Interviewer: The target is a type II toxin-antitoxin system RelE/ParE family toxin from Pseudonocardiaceae: MLAREWDYYTAPGGGSPVAKELQKVKLSEWEVGRLDALLDLVADGMARPNIDFKYLRDGVSEVLIDGRDRTFRLFYADLGGGPLLLALHFISKKRQVDKRALDLAVKRLREWTKRHS

The starting binder is a nanobody, numbered sequentially along its chain: QVQLQESGGGLVQAGGSLRLSCAASGHTSSIYAIGWFRQAPGKEREFVGAIKRRNGRTSYADSVKDRFTISRDNAKNTVYLEMNNLKPEDTAVYYCAALVFILGNARYADRYDYWGQGTQVTVSS

Folding the sequences together gives this model.
């Protein structure tokens, strides 16, 4: 099993929107630990389909991090041609996938792919 | 913020060993990982290895994988780089750096927010 490596989407101007989204959510130490463990599971190929992650559409998948009082979603792509897992968008939501959030992740993936192809 | 200080550099003969230390101070709870990089004259900084603060998981550049070991002493907020079987091509200034953002790829220098001032390692033939 090839080990994967996480990184995050950077905008054409060099900004790090995913990093800002993560900071804005203000994760507790417990929530950081849950996220970190799940990211390792995905990178190691040990995450369970439809339990720990779910493919959505247009190359975008999500991991669901179940906090105590809230749920977090990390939209990402498993990029071909290498070990990269590209984080696209991070949100705090209580319920089902927000269509606008998924559309943004897809837009970021398409824009990133065009610059790196 | 976070301050980092390397120590333990010096002159060593090829085949020898050296242990570097990276002492972290300030807001150390914000650190996701500590990375080691090196820079030889006229070259860009090169990834050596990294260790995650929370679970101690390590990664290494292929060129050093079986010769270098990274470890951590949580009580001292210190990370160590143990370098064995040193070669002249290991000669460089060695830097430790702190990665704050959980999703940053530890292999890329531009992901790191805080840097030490570096310590020289010279391996003579």
């Amino acid at each position: 099993m090839l080990a994967r490596e996480w990184d995050y989407y950077t905008a054409p101007g060099g900004g790090s929107p995913v990093a800002k989204e993560l900071q804005k959510v203000k994760l507790s130490e417990w929530e950081v630990g849950r996220l970190d463990a799940l990211l390792d599971l995905v990178a190691d190929g040990m995450a369970r389909p439809n339990i720990d992650f779910k493919y959505l559409r247009d190359g975008v998948s999500e991991v669901l991090i179940d906090g105590r009082d809230r749920t977090f979603r990390l939209f990402y792509a498993d990029l071909g041609g290498g070990p990269l897992l590209l984080a696209l968008h991070f949100i705090s939501k209580k319920r089902q996938v927000d269509k606008r959030a998924l559309d943004l992740a897809v837009k970021r993936l398409r824009e990133w792919t065009k610059r790196h192809s | 913020q976070v301050q980092l200080q390397e120590s333990g550099g010096g002159l060593v003969q090829a085949g020898g060993s050296l242990r570097l230390s990276c002492a972290a101070s300030g807001h150390t709870s914000s650190i996701y990982a500590i990375g080691w990089f090196r820079q030889a004259p006229g070259k860009e900084r090169e990834f050596v290895g990294a260790i995650k603060r929370r679970n101690g998981r390590t990664s290494y550049a292929d060129s050093v994988k079986d010769r270098f070991t990274i470890s951590r002493d949580n009580a001292k907020n210190t990370v160590y780089l143990e370098m064995n079987n040193l070669k002249p091509e290991d000669t460089a200034v060695y830097y430790c750096a702190a990665l704050v953002f959980i999703l940053g790829n530890a292999r890329y220098a531009d992901r790191y927010d805080y840097w030490g001032q570096g310590t020289q390692v010279t391996v003579s033939s």

Designer: Every structure and outcome here is a computer prediction of binding, not a measurement.

Interviewer: What happens with F101Y and R111S together, in the binder's CDR3?

Designer: Predicted affinity falls sharply. In the baseline, F101 rests against target A19 and Q23, while R111 forms a salt bridge with target D7 and lies against Y8. The variant cannot be placed reliably, so its contacts are unknown. Losing the charge pair may hurt, but the mutations' effects can't be separated.

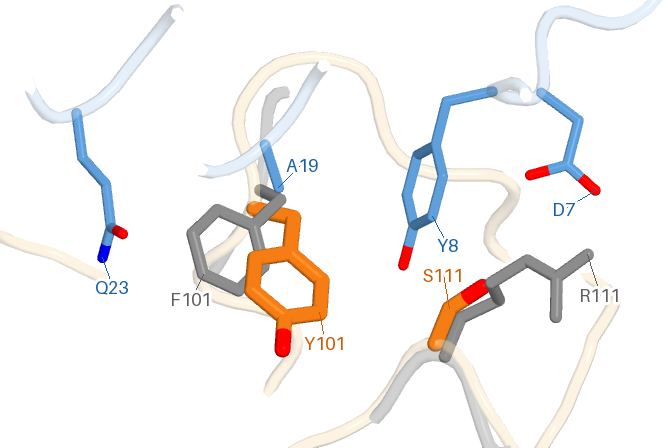
F101Y and R111S overlaid on the earlier pose near target D7, Y8, A19 and Q23, with old side chains gray, new ones orange and target residues blue. Each close-up shows one of several predicted models, with close polar atoms joined by dashes; the text follows the consensus of the predictions, so the two can differ.

Interviewer: And I102L, in the same loop?

Designer: It scores level with the baseline and isn't kept. Leucine retains isoleucine's contacts with target L35, D36 and L39, though both it and binder L103 lose target L22. This largely hydrophobic patch seems to accept either shape.

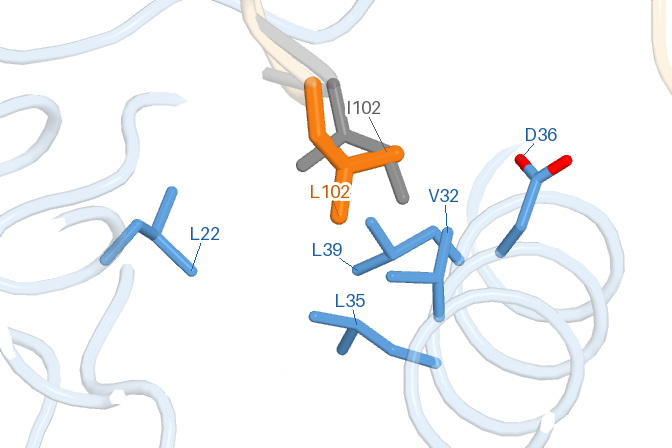
I102L beside target L22, V32, L35, D36 and L39.

Interviewer: What about R111T alone?

Designer: It is predicted to destabilize the complex. Threonine, short and neutral, loses the salt bridge to target D7 and the contact with Y8. Binder N105 also loses its backbone hydrogen bond to D7. Some packing appears elsewhere, but apparently cannot replace arginine's reach and charge.

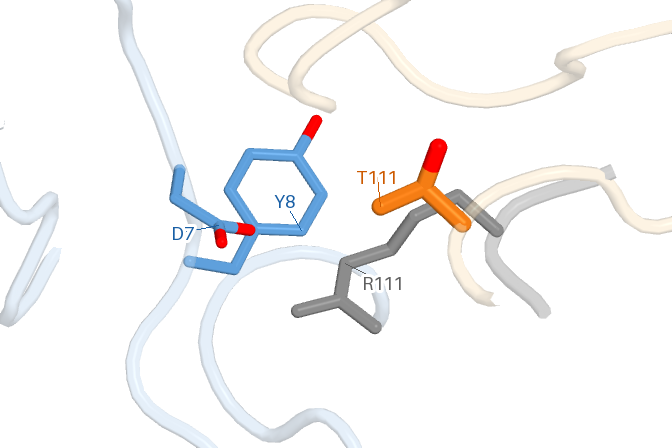
R111T with target D7 and Y8.

Interviewer: How does K52H, in CDR2, fare?

Designer: It is computed to be unfavorable. Lysine pairs with both D36 and D40 on an acidic target helix, whereas histidine, shorter and mostly uncharged, holds neither. Binder R54 also lets go of target E29. The site probably needs a long, positive side chain.

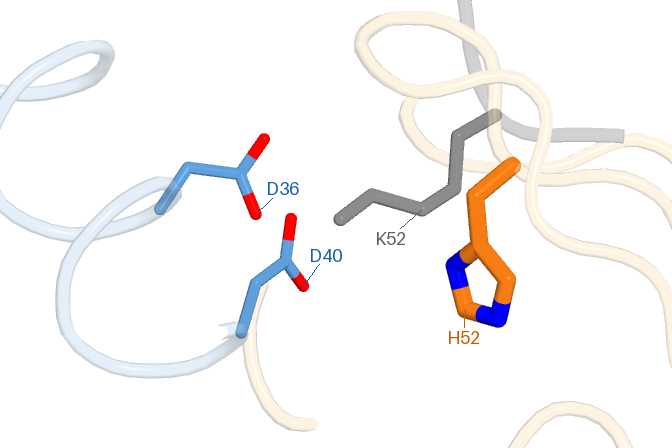
K52H with target D36 and D40.

Interviewer: What does Y108S do in CDR3?

Designer: Predicted affinity rises, and this becomes the baseline. Tyrosine only grazes target D7, and serine makes no lasting contact. Elsewhere, binder F101 trades target Q23 for Y8 and L22, and binder R57 settles against target D40, while binder L103 loses target L22 and N105 its hydrogen bond to target E5. Removing the ring may let the loop sit differently.

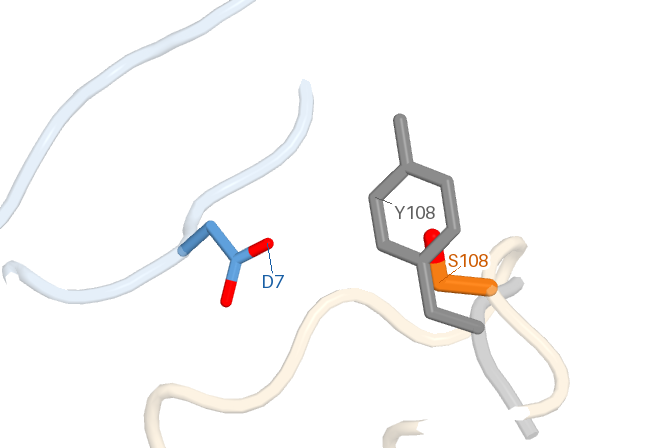
Y108S near target D7.

Interviewer: And R57K, back in CDR2?

Designer: Predicted affinity holds steady, so arginine stays. Lysine gives up the packing against target D40 but preserves the salt bridges to D40 and D44, suggesting that charge matters more than exact shape here.

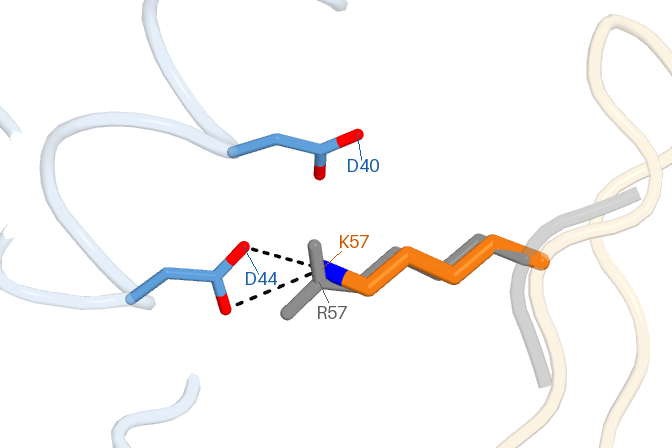
R57K with target D40 and D44.

Interviewer: What comes of F101N?

Designer: It scores above the baseline and is carried forward. Asparagine keeps phenylalanine's contacts with target Y8 and A19 but releases L22. Binder L103 gains target L22 and Y8 while losing W6, and binder N105 forms a backbone hydrogen bond to target D7. The benefit may come from how the neighbors settle around asparagine.

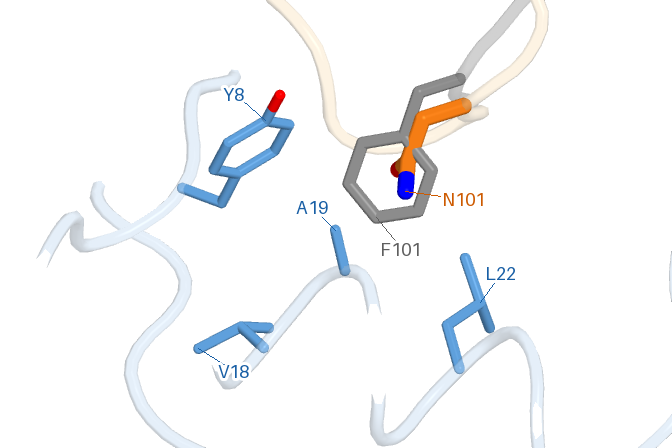
F101N among target Y8, V18, A19 and L22.

Interviewer: What about Y32F, in CDR1?

Designer: It is computed to be neutral, and tyrosine remains. Without the hydroxyl, the hydrogen bond to target D36 disappears and the ring only brushes that residue. The bond seems to contribute little, perhaps because water is a comparable partner.

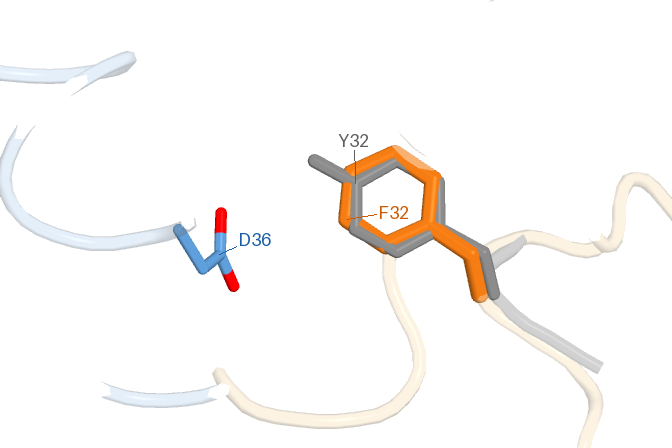
Y32F next to target D36.

Interviewer: How about R54G in CDR2, combined with A106Q in CDR3?

Designer: The pair is predicted to stabilize the complex, and both enter the baseline. Glycine gives up arginine's salt bridge and hydrogen bond with target E29, along with its contact with G33. Neither alanine nor glutamine at binder position 106 engages the target steadily. The contacts don't explain the gain, and neither mutation can be credited alone.

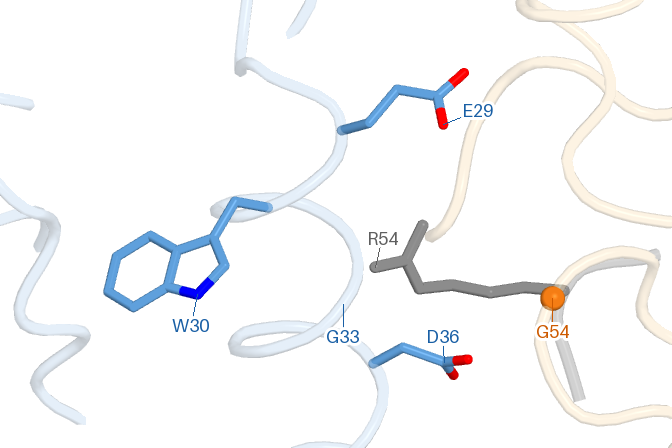
R54G near target E29, W30, G33 and D36.

Interviewer: What if S29F in CDR1 accompanies N101I?

Designer: That scores far below the baseline. Phenylalanine skims target E29, where serine had no firm contact. Isoleucine meets target Y8 and A19 as asparagine did, but the loop's contacts shift: binder I102 exchanges target L39 for V32, L103 exchanges target Y8 for W6, and N105 loses its backbone pairing with target W6. Branching at 101 might disturb the loop, though S29F could contribute.

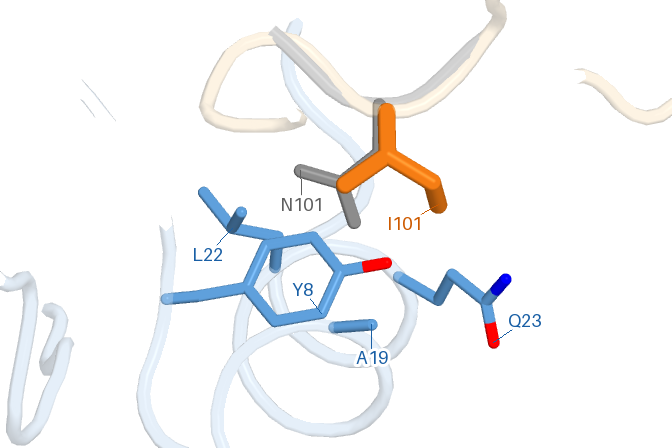
N101I with target Y8, A19, L22 and Q23.

Interviewer: And L103R, in CDR3?

Designer: It is computed to be strongly unfavorable. Leucine nestles among target Y8, L22, L39, L74 and A87, a hydrophobic pocket between helices and strands. With arginine, no dependable binding arrangement emerges, plausibly because burying an unpartnered charge there is costly.

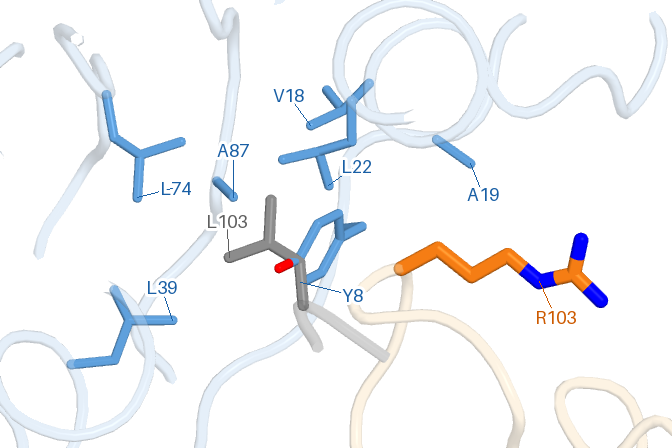
L103R among target Y8, V18, A19, L22, L39, L74 and A87.

Interviewer: What about L103I together with N101F?

Designer: Predicted affinity falls steeply. Isoleucine stays in the pocket but swaps target L39 for W6, phenylalanine swaps target Y8 for Q23, and binder N105 loses its backbone pairing with target W6. Phenylalanine already trailed asparagine at 101, so isoleucine's share of the loss is uncertain.

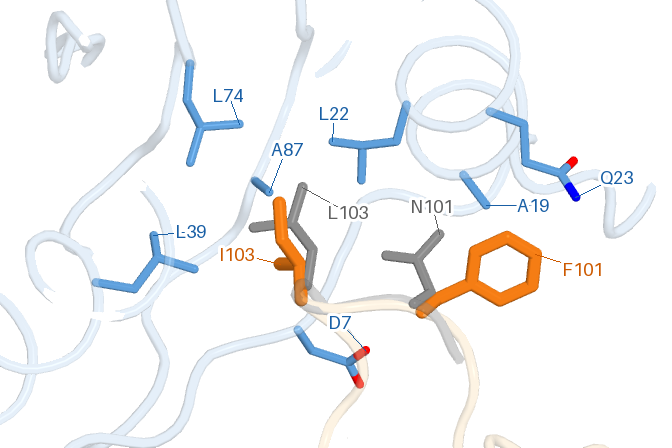
L103I and N101F with target D7, A19, L22, Q23, L39, L74 and A87.

Interviewer: How do S29D and N101D fare together?

Designer: They are predicted to destabilize the complex. Binder position 29, previously disengaged, now puts a negative charge near target E29. Aspartate at 101 keeps target Y8 but loses A19, while binder L103 picks up target W6. Repulsion from this acidic surface is plausible, though either mutation could be responsible.

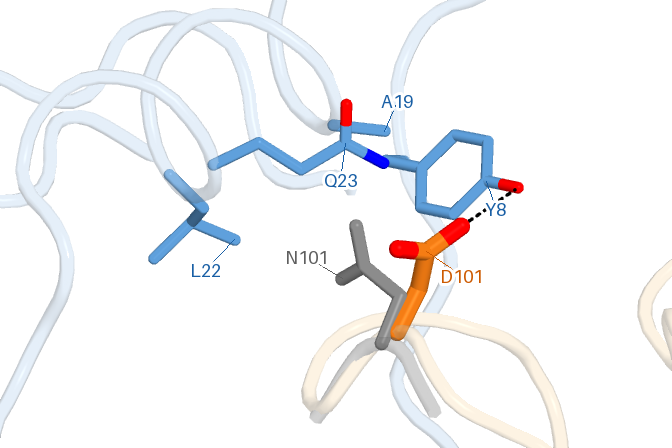
N101D with target Y8, A19, L22 and Q23.

Interviewer: And R57H with N101V?

Designer: The variant scores below the baseline. Histidine loses arginine's salt bridges to target D40 and D44. Valine keeps target Y8 and A19, while binder L103 shifts from target Y8 to W6 and gains a backbone bond to D7. Since lysine was tolerated at 57, lost charge is a likely factor, but valine may matter too.

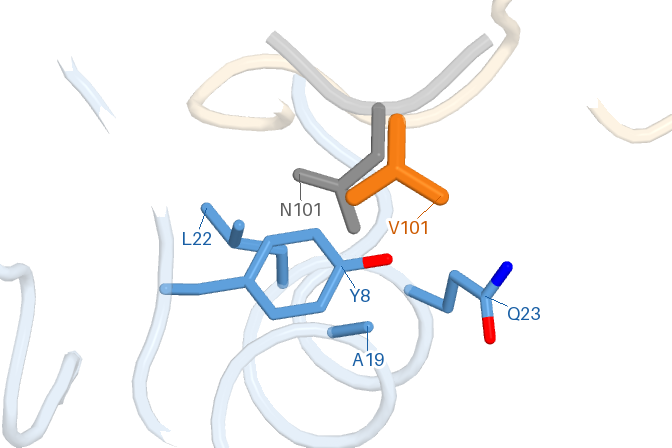
N101V with target Y8, A19, L22 and Q23.

Interviewer: What does S29F do when paired with Q106R?

Designer: Predicted affinity is essentially unchanged, and neither is adopted. Phenylalanine, like serine, finds no steady partner. Arginine adds a salt bridge to target E5 that glutamine lacked, and binder L103 gains a backbone bond to target D7. Binder R107 already pairs with E5, so more charge may be redundant. This also hints that N101I drove the earlier loss alongside S29F.

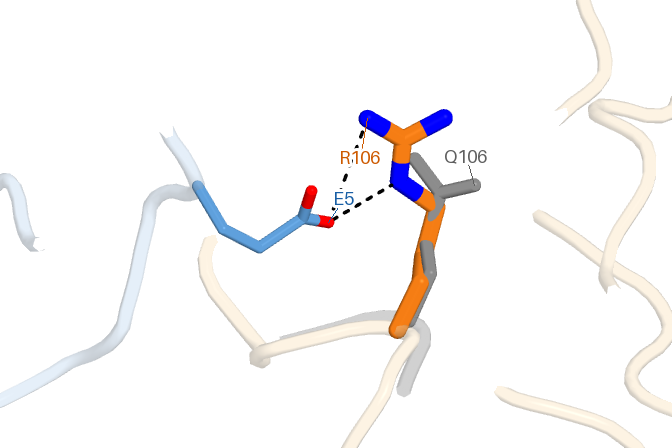
Q106R with target E5.

Interviewer: Which design comes out best overall?

Designer: The one carrying R54G, F101N, A106Q and Y108S, which scores far above the start and has a confidently predicted interface: QVQLQESGGGLVQAGGSLRLSCAASGHTSSIYAIGWFRQAPGKEREFVGAIKRGNGRTSYADSVKDRFTISRDNAKNTVYLEMNNLKPEDTAVYYCAALVNILGNQRSADRYDYWGQGTQVTVSS

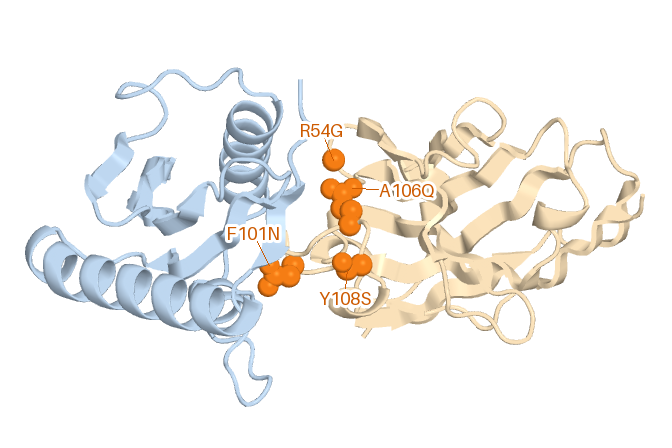
The final complex, with the target pale blue, the binder pale orange and side chains that differ from the start as orange spheres.

Interviewer: So what does this target want from a binder?

Designer: The predictions favor a hydrophobic CDR3 tip flanked by positive charges. Binder L103 fills the pocket around target L22, L39 and L74, with isoleucine or leucine at 102 beside it. Long, basic side chains suit the target's acids: binder K52 for D36 and D40, arginine or lysine at 57 for D40 and D44, and R111 for D7. Binder R53 and R107 pair with target E29 and E5, and N105 bonds to the target strand at E5 to D7, though none of these three is mutated.

Asparagine is favored at binder position 101 and serine over tyrosine at 108, while the hydroxyl at 32 appears optional. The predictions argue against a charge at 103, shortening and neutralizing 52 or 111, and, less certainly, histidine at 57, acids at 29 or 101, or hydrophobic replacements for N101. Extra salt bridges alone don't guarantee higher predicted affinity.